Student: The target is a DNA-binding helix-turn-helix protein from metagenomes, or possibly one domain of it.

Its sequence: MTDEVKITRQRGGNHHPLSVRLFILEHLESVGEDYIASMHRAFKDALDRVALEKGRRRRYHKPRYHSFEVKVNMLAREGLVEFTGREEESDRHQFDNWPVKPLRRYYRLK

The starting 68-residue minibinder: MDDEQERLELVKKLVIDPAFRMVLAGVPPEVVKAFMKTAFAAGDFTGYSEERIDEHVEAFLEKKKKLQ

The two are predicted to dock like this:
């Protein structure tokens, strides 16, 4: 069974060639630890790089944040990644009247 | 606005703001906590401090006192 990308998918579809699961695992191996939003941004950047390299006229459809978030949580439940214990506040979480804000949690390979 | 911010906006809109409005309206704390537990679960909000509901309600009550 060949794994090559069909020309019709390149012209007619936005399906991306990268596995989200494999990306997360490979990314964490490379960087050591990261938080979900940072990994999501890195995945979207990787998709854009692949599209450029292949000369595609259209960018690949990117997973929504929640879809990506679910994948990280699944990997954690499966025991392949783990919360490192490191939590950080972020300037991007600037909300009035939210005194107990969520923190960015870092994950690593288990 | 990035995707992380958009998700946080949903938590605020669907859980945090409604819970604070309930506190301001005088809804008993245990009812507010039950609402928040249900709302966090309904939105699949994992990793959004959903386990710290008591702290949320205490903070809302304290903020209410300061507004009065």
């Amino acid at each position: 069974m060949t794994d090559e990308v069909k020309i019709t998918r390149q012209r007619g579809g936005n399906h991306h060639p990268l596995s989200v699961r494999l990306f997360i695992l490979e990314h964490l191996e490379s960087v050591g630890e990261d938080y979900i939003a940072s990994m999501h941004r890195a995945f979207k950047d990787a998709l854009d790089r692949v599209a450029l390299e292949k000369g595609r006229r259209r960018r690949y459809h990117k997973p929504r944040y929640h879809s990506f978030e679910v994948k990280v949580n699944m990997l954690a439940r499966e025991g392949l990644v783990e919360f490192t214990g490191r939590e950080e506040e972020s300037d991007r979480h600037q909300f009035d009247n939210w005194p107990v804000k969520p923190l960015r949690r870092y994950y690593r390979l288990k | 606005m990035d995707d992380e911010q958009e998700r946080l906006e949903l938590v605020k809109k669907l859980v945090i703001d409604p819970a604070f409005r309930m506190v301001l309206a005088g809804v008993p704390p245990e009812v507010v906590k039950a609402f928040m537990k249900t709302a966090f679960a309904a939105g699949d909000f994992t990793g959004y401090s959903e386990e710290r509901i008591d702290e949320h309600v205490e903070a809302f009550l304290e903020k209410k006192k300061k507004l009065q």

Where is the site?

Tutor: It spans a helical patch around target Y65, H66 and E69, and a loop that includes target F95, W98 and P99. Structures and outcomes here are all computed, with each effect judged from a predicted interface rather than a lab measurement.

Student: What do R7I and K63V do, in the binder's first and third helices?

Tutor: The design scores below the start. Binder R7 lies against target Y65 and H66 and pairs with E69, while binder K63 touches target N97. Isoleucine cannot keep that salt bridge, but no reliable pose emerges to show the cause.

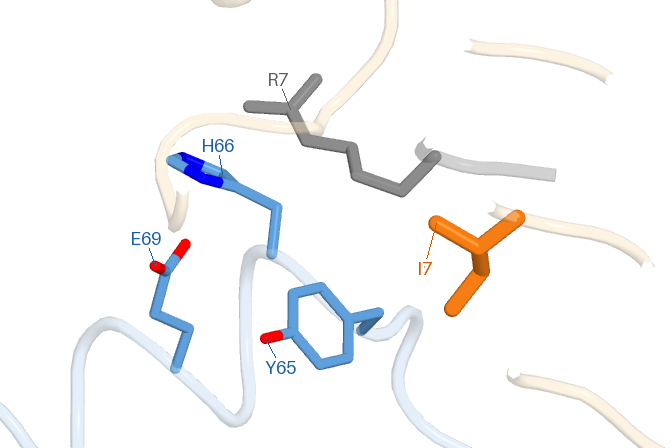
R7I near target Y65, H66 and E69, with the old side chain gray, the new one orange and target residues blue. Dashes in these pictures mark polar contacts in a single prediction; the description keeps to bonds found in a majority of the models.

Student: And D3M with E4D, in the first helix?

Tutor: It scores far below the start. Binder D3 and E4 both touch target Y65, forming salt bridges with target K44 and R104 respectively. Removing one acid and shortening the other may disrupt these, though the new placement is uncertain.

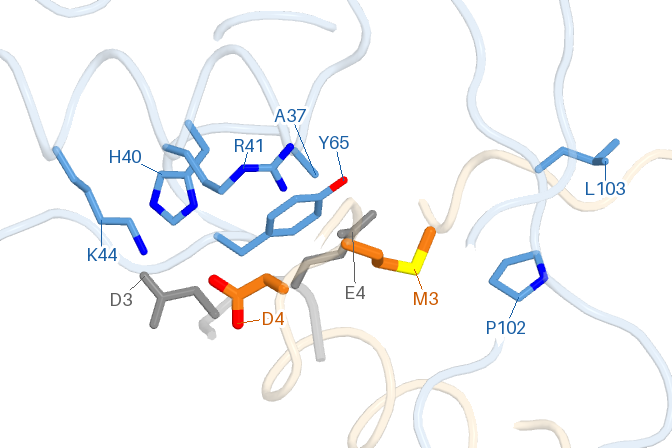
D3M and E4D near target H40, K44 and Y65.

Student: What about D44E in the binder's loop, with A59Y in its third helix?

Tutor: This outperforms the start in silico and becomes the running best. Binder D44 touches target H66, whereas the longer E44 reaches target V70, hydrogen-bonds to N73 and pairs with R77. Binder Y59 covers target W98 as well as P99, which alanine already touches. Either gain in reach could be responsible.

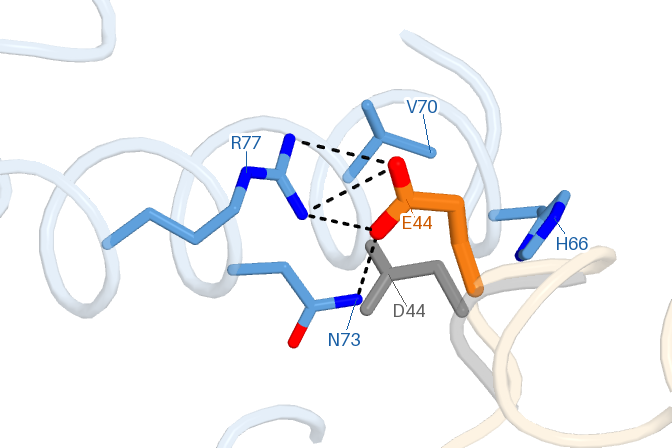
D44E near target H66, V70, N73 and R77, with the old binder overlaid on the new pose.

Student: From there, what happens with R7Y, R52E and K63Y?

Tutor: The result is a far poorer predicted binder, with no dependable pose. In the third helix, binder R52 pairs with target E89 and hydrogen-bonds to the K101 backbone, so glutamate there could be repelled. Binder K63 has no steady contact to lose, but R7 gives up its charge too, so blame cannot be assigned.

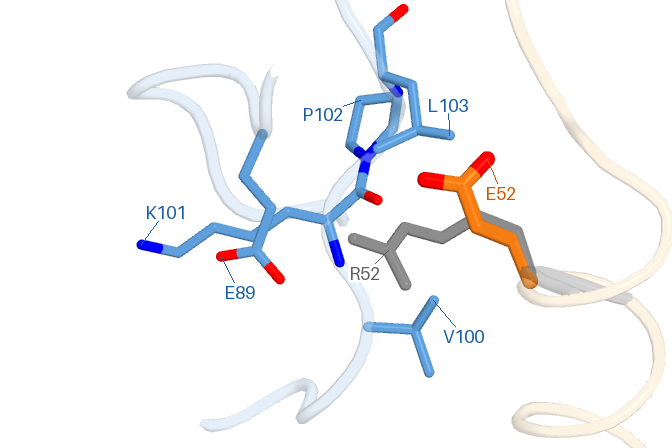
R52E overlaid on the earlier pose, near target E89, V100 and K101.

Student: How do F45M in the loop and Y59W fare?

Tutor: Together they underperform the running best in silico. Binder F45 rests on target H66, which methionine only grazes, while tryptophan keeps tyrosine's partners, target W98 and P99. Binder D3 and E4 also lose their packing on target Y65, so looser contact with the helical patch may be the cost.

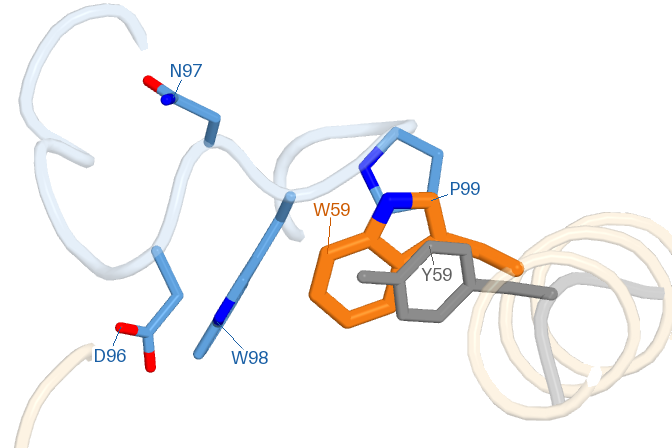
Y59W beside target W98 and P99.

Student: Suppose the loop takes E44L and T46V?

Tutor: That is predicted to be very harmful. Binder T46 touches target I36 and hydrogen-bonds to E69; valine has a similar shape but no hydroxyl. Leucine likewise lacks the carboxylate that binder E44 offers target N73 and R77. Lost polar bonds are a plausible cause, though there is no trustworthy pose to check.

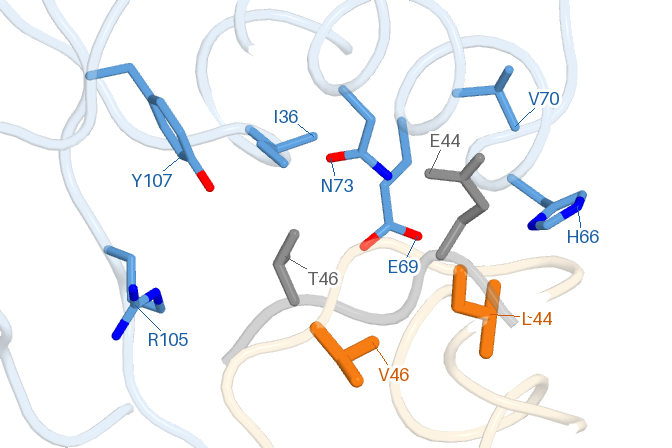
E44L and T46V near target I36, E69, V70 and N73.

Student: What of D2N and E4V near the binder's N-terminus, plus G47Y in the loop?

Tutor: The design is inferior to the running best by the score. Binder N2 and V4 still touch target R92, but both salt bridges to it disappear. Binder Y47 keeps glycine's backbone bond to target L103 and adds packing on Y65 and P102, while binder G43 and F45 let go of target H66. The losses may outweigh the added packing.

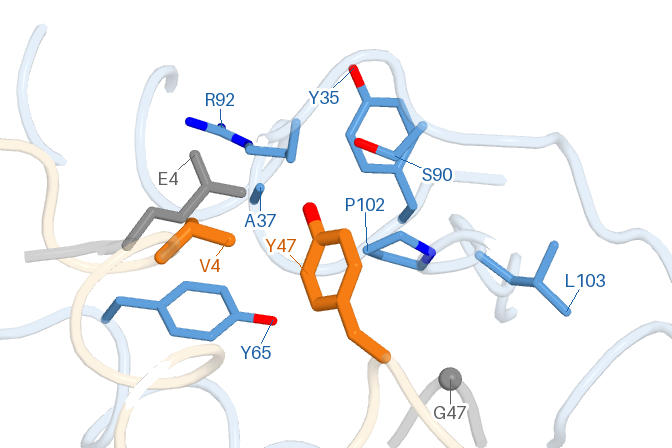
G47Y and E4V near target Y65, R92, P102 and L103.

Student: And D2S, with L8Y in the first helix?

Tutor: This is a better predicted binder, and both mutations are carried forward. Binder position 8 trades contact with target Q94 for packing on F95 and P102, rings that suit an aromatic partner. Binder S2 gives up the salt bridge to target R92, and binder E6 gains packing on target R64. Neither mutation is tested alone.

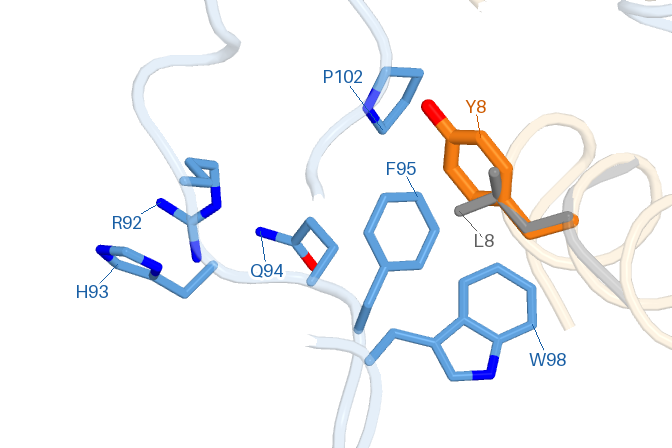
L8Y near target Q94, F95 and P102.

Student: What comes of E44N with Y59A?

Tutor: It falls far below the running best in score. Binder N44 still touches target V70, but its link to R77 drops from a salt bridge to a hydrogen bond, and its side-chain bond to N73 goes. Binder A59 hardly reaches target P99. Charge, ring packing or both probably matter.

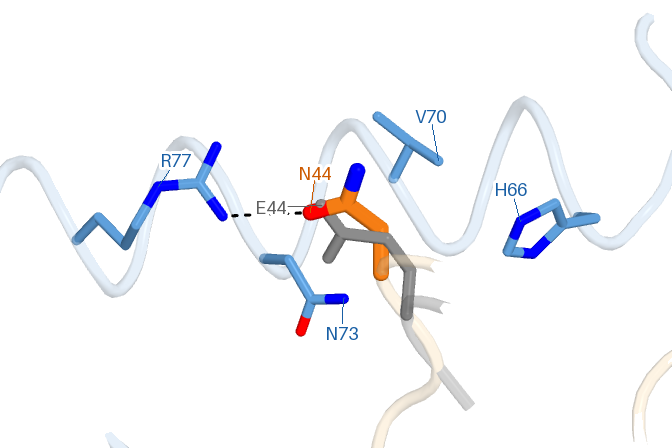
E44N near target V70, N73 and R77.

Student: How about Y8R, G43N and E55L, one in each helix?

Tutor: They score below the running best. Binder position 8 loses its packing on target F95 and P102 and brings a positive charge near target R92, which may repel it. Binder N43 keeps glycine's backbone bond to target H66, and binder L55 settles against target V100, which glutamate only brushes.

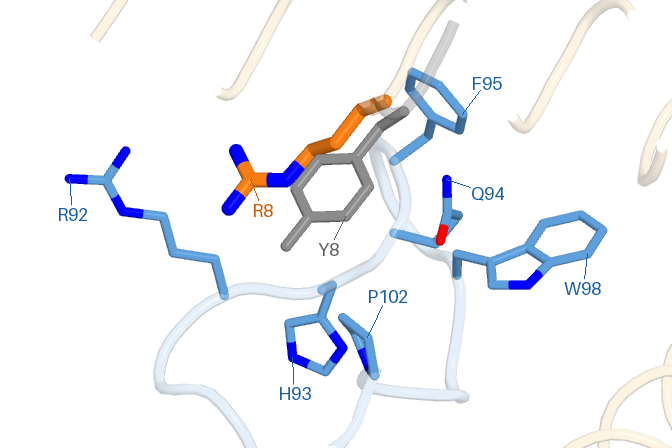
Y8R near target R92, F95 and P102.

Student: What do Q5H and E6K do in the first helix?

Tutor: They make a poorer predicted binder. Binder E6 forms a salt bridge with target R64, whereas lysine, positive like arginine, finds no steady partner. Binder Q5 has only a faint contact with target Q94 to lose, so the charge reversal seems the likelier cause, though binder Y8 also slips off target P102.

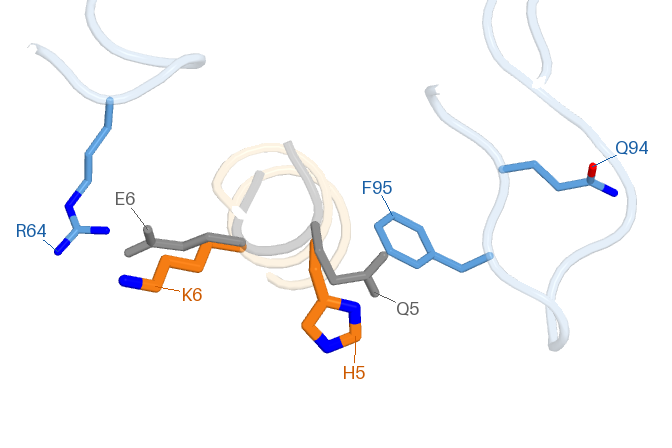
Q5H and E6K near target R64, Q94 and F95.

Student: And E44W, T46I and R52F together?

Tutor: That design is far inferior by the score and cannot be placed with confidence. Hydrophobic side chains replace three that bond to target R77, E69 and E89 respectively. Those charged residues presumably need polar partners, and the added bulk may also fit badly.

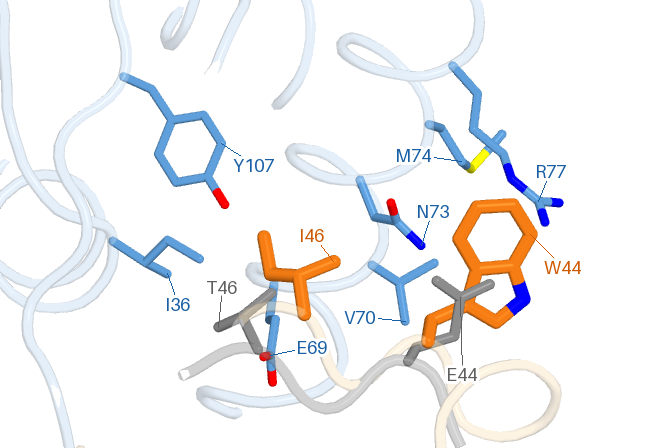
E44W and T46I near target E69, N73 and R77.

Student: What about E4D with K12V, both in the first helix?

Tutor: The pair underperforms the running best in silico. Binder E4 only skims target Y65, whereas D4 pairs with target R92; position 12 has no steady contact either way. Elsewhere the helix loses packing on target R64, H66 and P102 while gaining W98. The mutated residues' own contacts do not explain the drop.

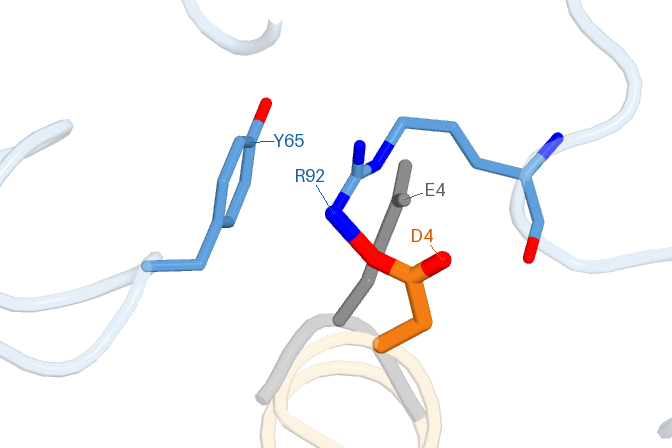
E4D near target Y65 and R92.

Student: How does a design with E4L, R7Y and F45S do?

Tutor: It scores far below the running best. Binder L4 gains packing on target Y65 and R92. Binder Y7 keeps arginine's contacts with target Y65 and H66, and hydrogen-bonds to E69 in place of the salt bridge. However, serine loses the contact of binder F45 with target H66, and binder D3 and E6 lose packing on target R64, which may account for the fall.

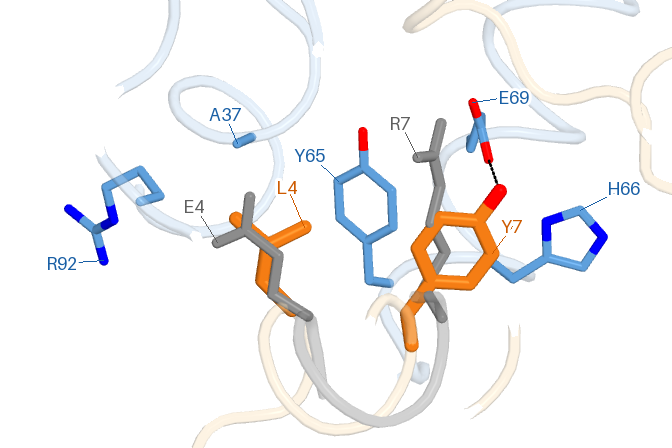
E4L and R7Y near target Y65, H66, E69 and R92.

Student: And L10M in the first helix, with S49K in the loop?

Tutor: The combination is predicted to be harmful. Both original residues make only glancing contacts, whereas binder M10 rests on target H66 and binder K49 pairs with target E87. Meanwhile, binder D3 and R52 lose packing on target R64 and L103 respectively. This trade offers no clear explanation.

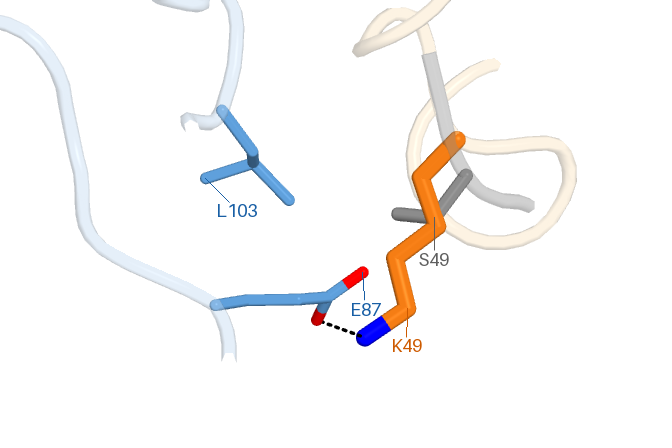
S49K beside target E87 and L103.

Student: What happens with R7Y, Y8S and E55L?

Tutor: This design scores far above the running best and replaces it. Binder Y7 lies against target Y65, H66 and E69, exchanging arginine's salt bridge for a hydrogen bond to E69. Binder S8 gives up target P102 but still touches F95 and hydrogen-bonds to the Q94 backbone. Binder L55 turns a marginal contact with target V100 into hydrophobic packing, and binder T46 gains a backbone bond to target R105. Both R7Y and E55L also appear in poorer designs, so their company seems to matter. Perhaps the small serine lets the neighboring tyrosine settle, but no design isolates that.

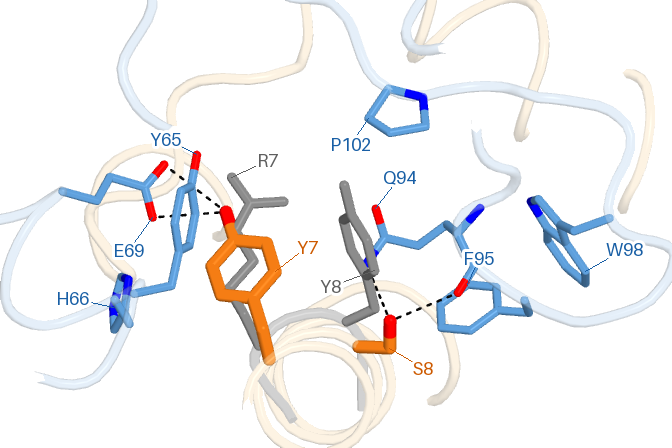
R7Y and Y8S near target Y65, H66, E69, Q94 and F95.

Student: Which design is best overall?

Tutor: That one, a far better predicted binder than the start, with a confidently modelled interface. It carries D2S, R7Y, L8S, D44E, E55L and A59Y.

Its sequence: MSDEQEYSELVKKLVIDPAFRMVLAGVPPEVVKAFMKTAFAAGEFTGYSEERIDLHVEYFLEKKKKLQ

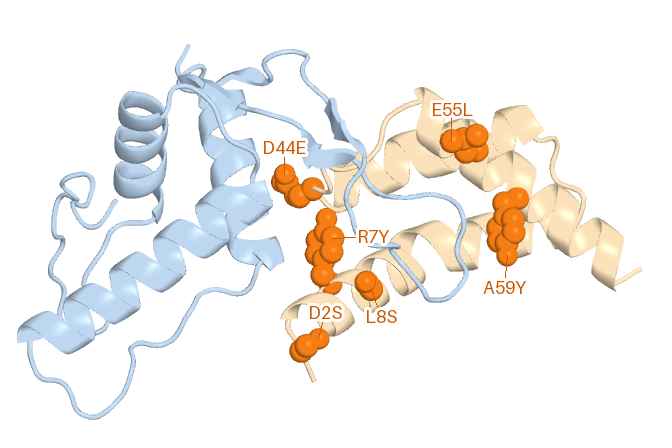
The final complex, with the target pale blue, the binder pale orange and side chains that differ from the start as orange spheres.

Student: So what does this target want from a binder?

Tutor: The predictions favor polar partners for its charged residues: binder E44 for target R77, binder T46 for target E69, binder R52 for target E89, and binder E6 for target R64. Around these, they favor rings and hydrophobic packing: binder Y7 on target Y65 and H66, binder F45 on target H66, binder L55 on target V100, and binder Y59 on target W98 and P99. Tyrosine at binder position 7 does best in the design with a small polar residue at 8.

They disfavor hydrophobic replacements at binder positions 44 and 46, charge reversals at 6 and 52, arginine at 8, and loss of the ring at 45. All of these preferences come from combined mutations, and a new contact is worth judging alongside what the rest of the interface loses.